User: The target is a Sigma-70-like protein from Actinomycetospora, possibly just one domain, and the binder is a 79-residue minibinder.

Target: MSDAEAVHEGGGDGEVDAALAALVTELGSCIESLRAARDRAEELQEQRAGGADWLTAVRAEEPPLIVERISQALGSLNTVGGRWRRREATALHASGMSINEIARLFGVTRQRASVLVREQADAGEGG

Starting binder: SERDRRREQMNNAIDILRALIRYLPYRRRRRRRRRRAAAAAGGGSAGAADADADEDEEEIREEQELLRILKLYVALNYS

Predicted complex (target, then binder):
């Protein structure tokens, strides 16, 4: 009975859960940006159908343009999502999952999975 | 080179979404195993099925949202 609690690898699950929550929040922000871009594209299409000068309508749009906001959201998503993927891969490997199993789970190459685990281990020691 | 950078950003975002979508069912199974193991160690297993159903419904909703996001990314990439 007491041997069932011998594994005490605390700390990792909390950081992984926080990284996943941050990724879900950032995905929500990306959805809002994509919907705004879609709504703007439909507006321009209606203006063009009504005879408005498409180029003049685009030039009247004030910065930051919708496409610039999408680029900013994608950058942030890649940062937050990359952090989650590295931390999750590292935690899975520390729990005994092989590199091949991690690659299969995430749908990435074995080489990519190995890099994910190695990069986080190096960063953790510097921190 | 801005066009190349934007394409790489979109491809990376798609890869992250795919990884997350594949990971969520595994996470759900792992949580179930931990709950059942804890219940077995405590000498009982009552109530675990109801907690599983509630968490599964929430996770299914999250998975549907992620799938919707992936479809939007693909549509924007090809429009």
């Amino acid at each position: 009975m007491s041997d069932a609690e011998a594994v005490h690898e605390g700390g990792g699950d909390g950081e992984v859960d926080a990284a996943l929550a941050a990724l879900v929040t950032e995905l929500g922000s990306c959805i809002e940006s994509l919907r705004a871009a879609r709504d703007r594209a439909e507006e321009l299409q209606e203006q063009r159908a009504g005879g408005a000068d498409w180029l003049t309508a685009v030039r009247a749009e004030e910065p930051p343009l919708i496409v610039e906001r999408i680029s900013q959201a994608l950058g942030s998503l890649n940062t937050v999502g990359g952090r989650w993927r590295r931390r999750e891969a590292t935690a899975l490997h520390a729990s005994g999952m092989s590199i091949n199993e991690i690659a299969r789970l995430f749908g990435v190459t074995r080489q990519r999975a190995s890099v994910l685990v190695r990069e986080q281990a190096d960063a953790g020691e510097g921190g | 080179s801005e066009r190349d950078r934007r394409r790489e950003q979109m491809n990376n975002a798609i890869d992250i979404l795919r990884a997350l979508i594949r990971y969520l069912p595994y996470r759900r199974r792992r949580r179930r195993r931990r709950r059942r193991a804890a219940a077995a160690a405590g000498g009982g297993s009552a109530g675990a099925a109801d907690a599983d159903a509630d968490e599964d419904e929430e996770e299914i909703r999250e998975e549907q949202e992620l799938l919707r996001i992936l479809k939007l990314y693909v549509a924007l990439n090809y429009s």

What is the site like?

Model: It is mostly helical. A hydrophobic stretch includes the target's Leu23, Leu27, Ile31 and Leu74, while its Trp84 and Phe106 lie near polar Asn78, Arg85 and Glu88. Both binder helices make contact. All structures and binding effects here are computed, not measured, and may be mistaken.

User: The first trial is A19Q+L20I+Y26Q. Binder Ala19 touches target Trp84 and Phe106, binder Leu20 meets target Leu23 and Trp84, and binder Tyr26 meets target Leu92, Met97 and Leu105. Which way does predicted binding move?

Model: Sharply downward, with no reliable placement for the binder. Polar glutamines may suit these greasy surfaces poorly, but no single replacement can be blamed.

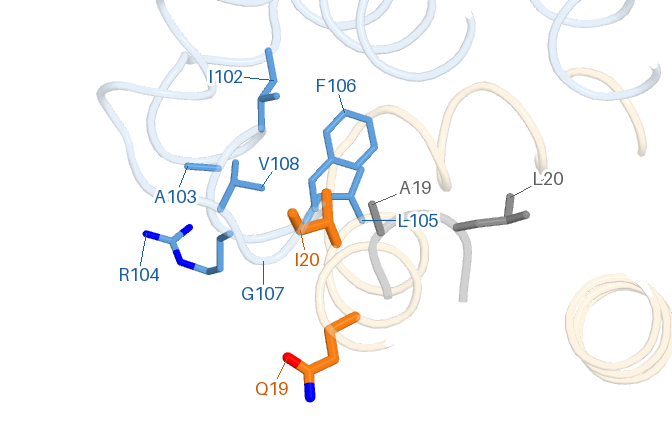
L20I and A19Q are overlaid on the earlier pose near target Leu105, Phe106 and Val108, with old side chains gray, new ones orange and target residues blue. In every panel, a dashed line is a polar contact in that particular model; the text follows the consensus of the predictions, so the two can differ.

User: Binder Ala19 rests on target Trp84 and Phe106. Binder Tyr23 touches both and hydrogen-bonds to target Glu88, while binder Leu72 grazes target Leu34. If I introduce A19I+Y23V+L72R, does predicted binding go down?

Model: No, it goes up, making this the running best. Ile19 additionally reaches target Arg85 and Val108, Val23 gives up the hydrogen bond but adds target Leu105, and Arg72 makes no lasting contact. Binder Asn12 gains hydrogen bonds to target Asn78 and Arg85. The branched pair plausibly fits the aromatic patch better, though neither is tested alone.

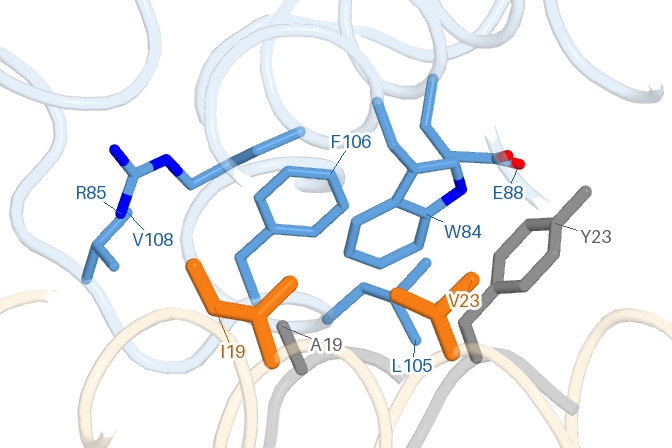
Y23V and A19I are shown with target Trp84, Glu88, Leu105 and Phe106.

User: Binder Gln9 hydrogen-bonds through backbone to target Asn78, and binder Leu20 touches target Leu23 and Trp84. Binder Arg27 forms salt bridges with target Asp17 and Glu88. Does Q9Y+L20M+R27M leave predicted binding unchanged?

Model: No, it goes down. Tyr9 adds target Gly75 and Met20 adds target Leu27, but Met27 cannot form salt bridges, and binder Ala13 loses its backbone bond to target Asn78. The lost polar contacts may outweigh the added packing.

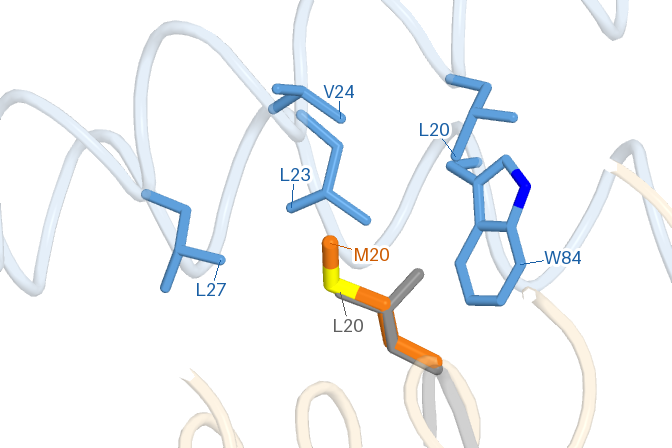
L20M is shown with target Leu23, Leu27 and Trp84.

User: Binder Ala40 has no steady contact with the target. Is A40G predicted to be harmful or helpful?

Model: Neither; roughly neutral. Gly40 also stays clear of the target, and the running best stands.

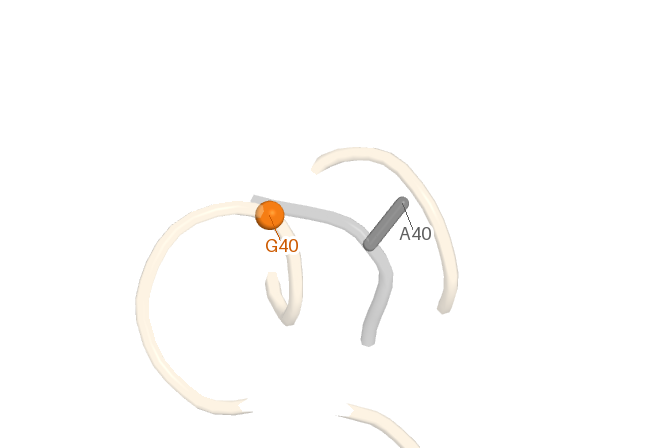
A40G is shown with the old binder overlaid on the new pose and no target residue close enough to draw.

User: Binder Asp15 pairs with target Arg85 and Arg112, while binder Arg6, Asp52 and Ile60 make no regular contact. True or false: R6I+D15E+D52E+I60R weakens predicted binding.

Model: False; it barely shifts, and the set is dropped. Glu15 keeps only the Arg112 bridge, Ile6 brushes target Val67 and Leu74, and the other two stay unengaged. Small gains and losses may cancel.

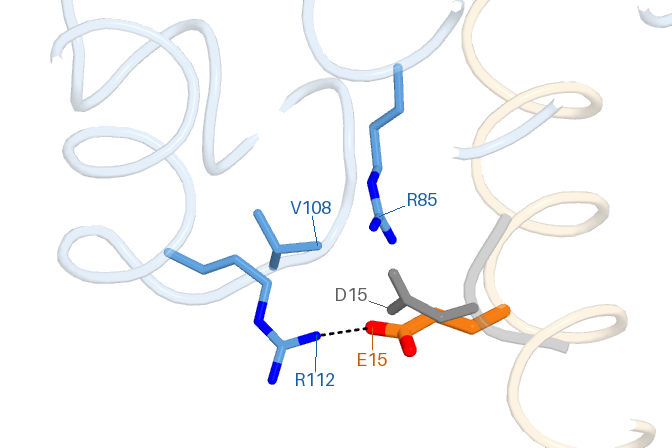
D15E is shown with target Arg85, Val108 and Arg112.

User: Binder Asn12 hydrogen-bonds to target Asn78 and Arg85, binder Asp15 has its arginine bridges, and binder Glu63 is unengaged. For N12E+D15E+E63M, what is the predicted direction?

Model: Upward, so it becomes the running best. Glu12 packs against target Asn78 and forms a salt bridge with Arg85, Glu15 holds both target arginines, and Met63 touches target Leu27. Extra negative charge beside the arginines is a plausible cause, though the replacements are not separated.

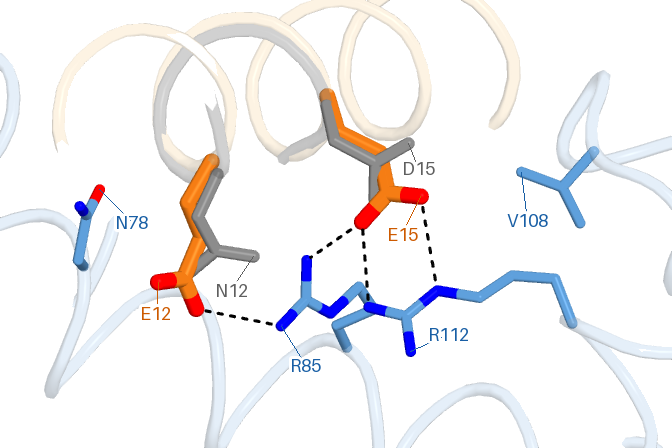
N12E and D15E are shown with target Asn78, Arg85 and Arg112.

User: So if I introduce M63A, trimming that methionine against target Leu27, does predicted binding go down?

Model: No, it goes up, and Ala63 is carried forward. It hardly reaches Leu27, but binder Glu59 now meets target Val24, and binder Leu66 adds target Cys30 and Ile31. A small side chain probably lets the second helix settle more snugly.

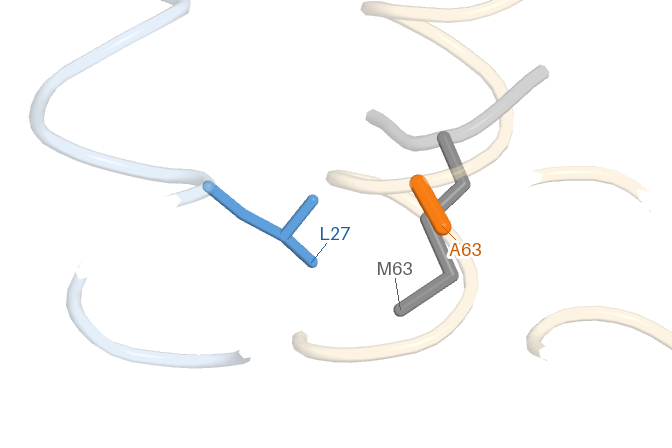
M63A is shown beside target Leu27.

User: Binder Ile16 lies against target Leu23, Asn78, Gly81 and Arg85, and binder Leu20 against target Leu23, Leu27 and Trp84. Binder Glu65 pairs with target Arg35. Does I16V+L20E+E65R leave predicted binding unchanged?

Model: No, it falls steeply, and no dependable pose emerges. Glu20 would bury a charge among hydrophobic residues, Arg65 would face another arginine, and Val16 would fill less space. Any of these could contribute.

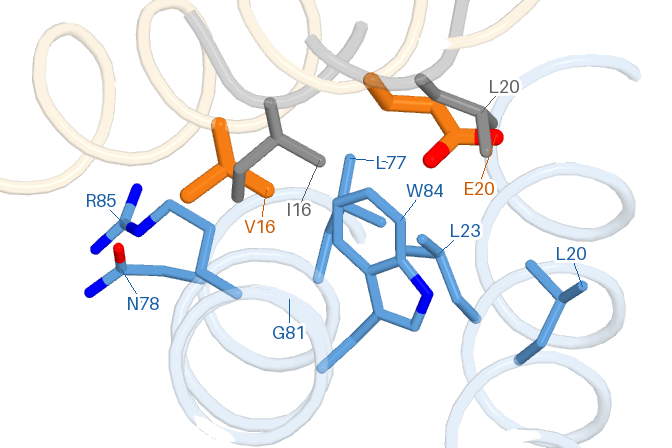
I16V and L20E are shown with target Leu23, Asn78, Gly81 and Trp84.

User: Binder Met10 leans on target Leu74. Is M10V harmful or helpful to the modelled complex?

Model: Neither, so Met10 stays. Valine only skims Leu74, suggesting that close packing here matters little.

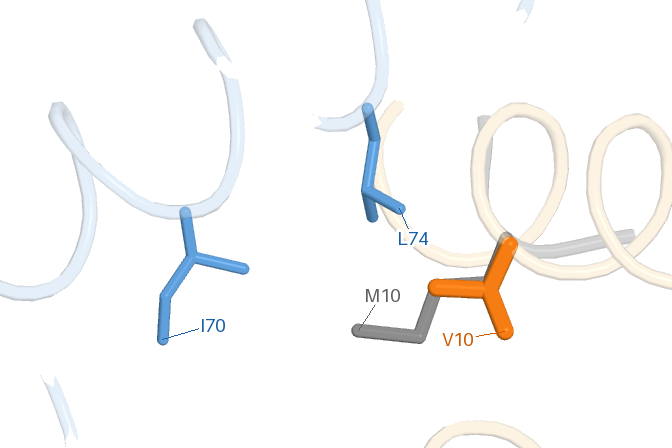
M10V is shown with target Ile70 and Leu74.

User: Binder Val23 touches target Trp84, Glu88, Leu105 and Phe106. Binder Glu62 meets target Ile31, and binder Tyr73 meets target Ile70. True or false: V23T+E62D+Y73F is predicted to bind more weakly.

Model: False; there is little change, and it is not kept. Thr23 retains Leu105 and Phe106, Asp62 adds target Leu27, and Phe73 just grazes target Leu34. Binder Arg34 takes over the bridge to target Asp17 from binder Arg27. These similarly shaped replacements seem tolerated together.

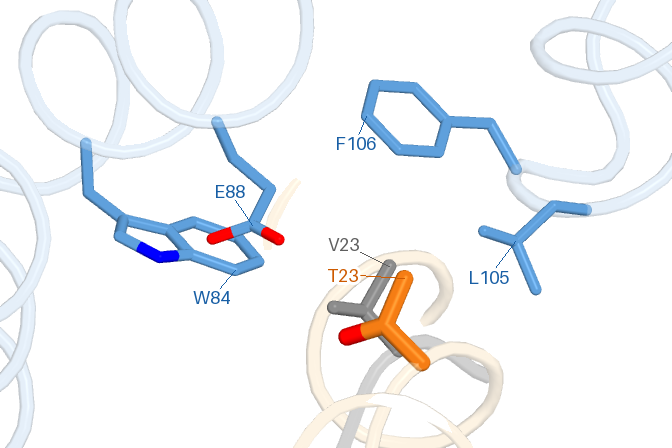
V23T is shown with target Trp84, Glu88, Leu105 and Phe106.

User: Binder Glu2 makes no stable contact. Which way does E2M move predicted binding?

Model: Neither way. Met2 finds no partner either, so Glu2 remains.

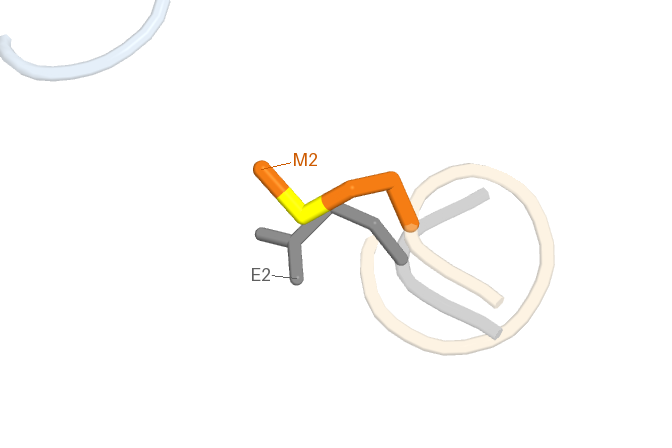
E2M is shown with no target residue near enough to draw.

User: Binder Ile19 contacts target Trp84, Arg85, Phe106 and Val108. Binder Arg27 bridges target Asp17 and Glu88, and binder Glu62 touches target Ile31. With I19F+R27D+E62L, does predicted binding go down?

Model: Yes, it drops. Phe19 loses Val108, Asp27 puts negative charge beside Glu88, and Leu62 keeps Ile31. Binder Arg31 and Arg34 find salt bridges, apparently without compensating. Repulsion at position 27 is a likely contributor, perhaps along with a poorer fit at 19.

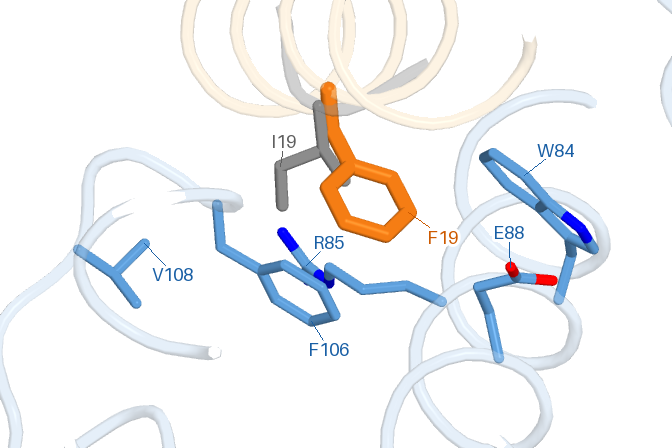
I19F is shown with target Trp84, Arg85, Phe106 and Val108.

User: Does E62L alone, replacing the glutamate against target Ile31, leave predicted binding unchanged?

Model: Yes, essentially, and it is not adopted. Leucine touches the same residue. That points to I19F, R27D or both for the preceding drop.

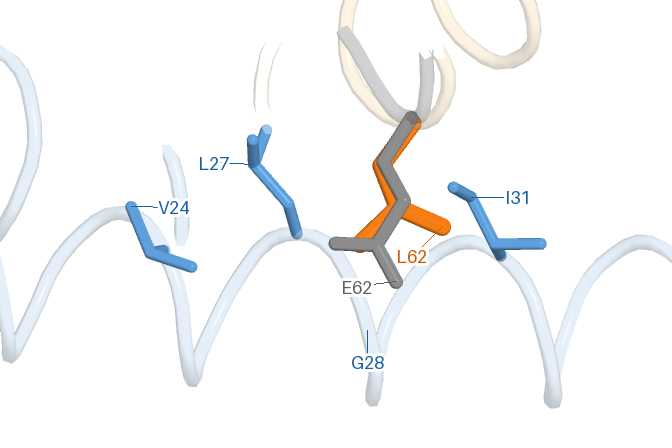
E62L is shown with target Val24, Leu27 and Ile31.

User: Binder Ile19 still spans its patch from target Trp84 to Val108. Binder Ala63 and Ile69 lightly touch target Leu27 and Leu34, respectively. Is I19V+A63L+I69L predicted to help or harm?

Model: To harm. Val19 misses Val108, Leu63 still only brushes Leu27, and Leu69 loses contact. Binder Glu15 loses its bridge to target Arg85, and binder Glu59 leaves target Val24. Less reach at 19 and renewed bulk at 63 may both count.

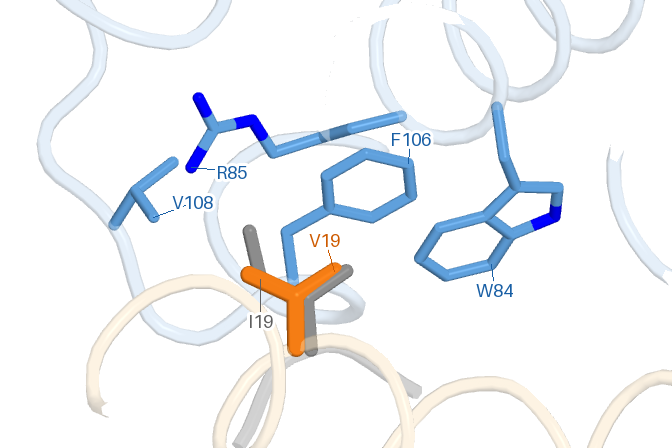
I19V is shown with target Trp84, Arg85, Phe106 and Val108.

User: Binder Arg6 and Glu55 are unengaged, binder Ala13 has a backbone hydrogen bond to target Asn78, and binder Glu62 touches target Ile31. True or false: R6I+A13G+E55R+E62L weakens predicted binding.

Model: False, it strengthens it, giving a new running best. Ile6 skims target Val67, Ile70, Ser71 and Leu74, Gly13 keeps the bond, and Arg55 stays free. Leu62 now covers target Leu27 as well as Ile31, while binder Glu65 and Ile69 gain Ile31 and binder Leu66 gains target Leu77. Better seating of the second helix may explain it, but since E62L alone is neutral, its companions appear to matter.

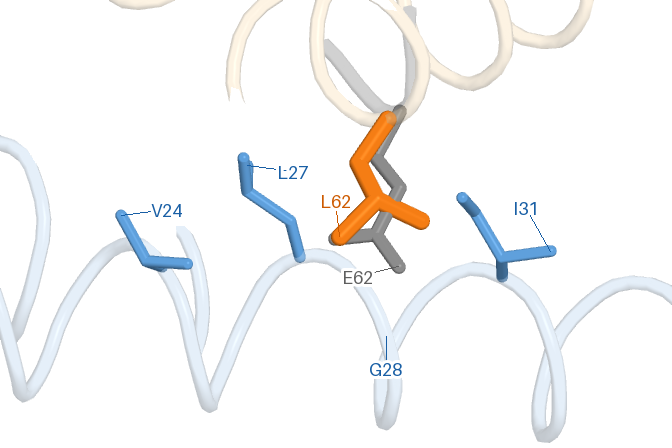
E62L is shown in this combination with target Val24, Leu27 and Ile31.

User: Binder Ile6 has those light contacts, and binder Leu70 rests on target Leu74. Binder Arg22 hydrogen-bonds to the backbone of target Arg104 and Leu105. What direction is predicted for I6L+R22M+L70R?

Model: Strongly downward. Leu6 touches target Ser71, Met22 merely packs against Leu105, and Arg70 has no steady partner. Binder Leu66 and Ile69 also lose their recent gains. Methionine cannot replace arginine's hydrogen bonds, and charge probably suits the Leu74 surface poorly, so both helices may loosen.

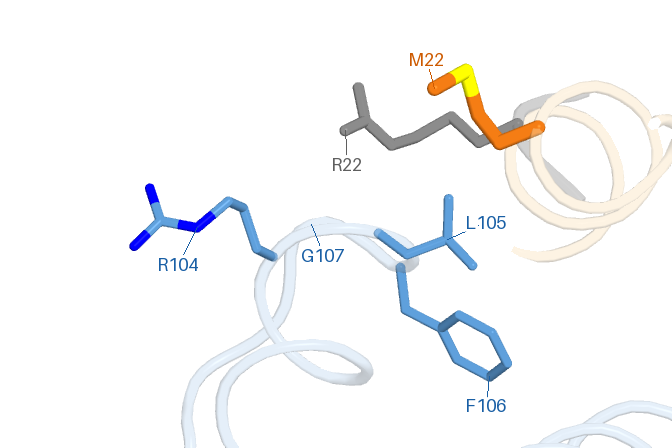
R22M is shown with target Arg104, Leu105, Phe106 and Gly107.

User: Binder Lys71 has no persistent target contact. If I introduce K71E, does predicted binding go down?

Model: No, it holds steady, and Lys71 stays. Glu71 is equally unengaged, which probably explains why reversing the charge matters so little.

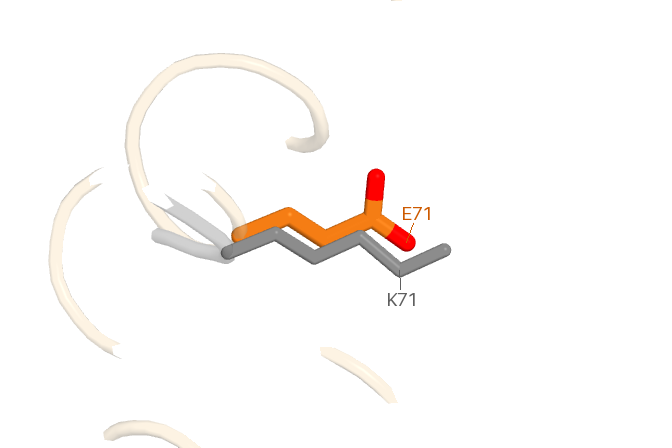
K71E is shown with no target residue within drawing range.

User: Which design is best overall, and what does this target want?

Model: The best carries R6I+N12E+A13G+D15E+A19I+Y23V+E55R+E62L+E63A+L72R. It is predicted to bind far better than the start, with a confidently modelled interface.

Final binder: SERDRIREQMNEGIEILRILIRVLPYRRRRRRRRRRAAAAAGGGSAGAADADADRDEEEIRLAQELLRILKRYVALNYS

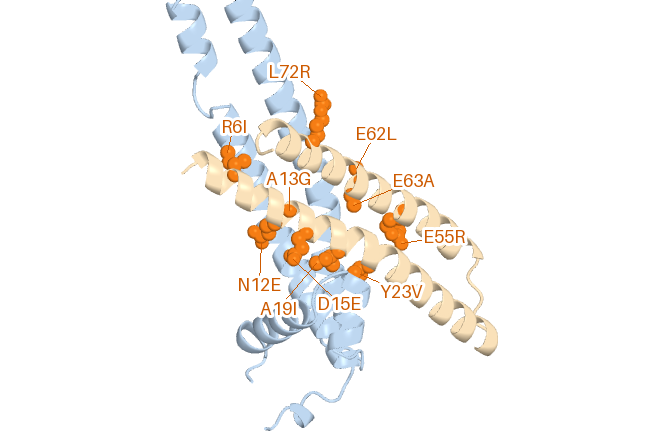
The whole final complex is shown with the target pale blue, the binder pale orange and side chains that differ from the start as orange spheres.

The predictions favor a hydrophobic face on the binder's first helix: Ile16, Ile19, Leu20 and Val23 around target Trp84 and its neighbors, with Tyr26 on target Leu92, Met97 and Leu105. Around it, they favor binder acids at 12 and 15 for the target's arginines, binder Arg22 for the target backbone at 104 and 105, and binder Arg27 for target Asp17 and Glu88.

On the second helix, they favor Leu62, Leu66, Ile69 and Leu70 along target Leu27, Ile31 and Leu74, with Glu65 facing target Arg35 and a small residue at 63. That last preference is the only gain traced to a single replacement; the rest is inferred from contacts and combined changes.

They argue against burying charge at binder position 20 or 70, removing binder Arg22 or Arg27, adding bulk at 63, or moving away from isoleucine at 19.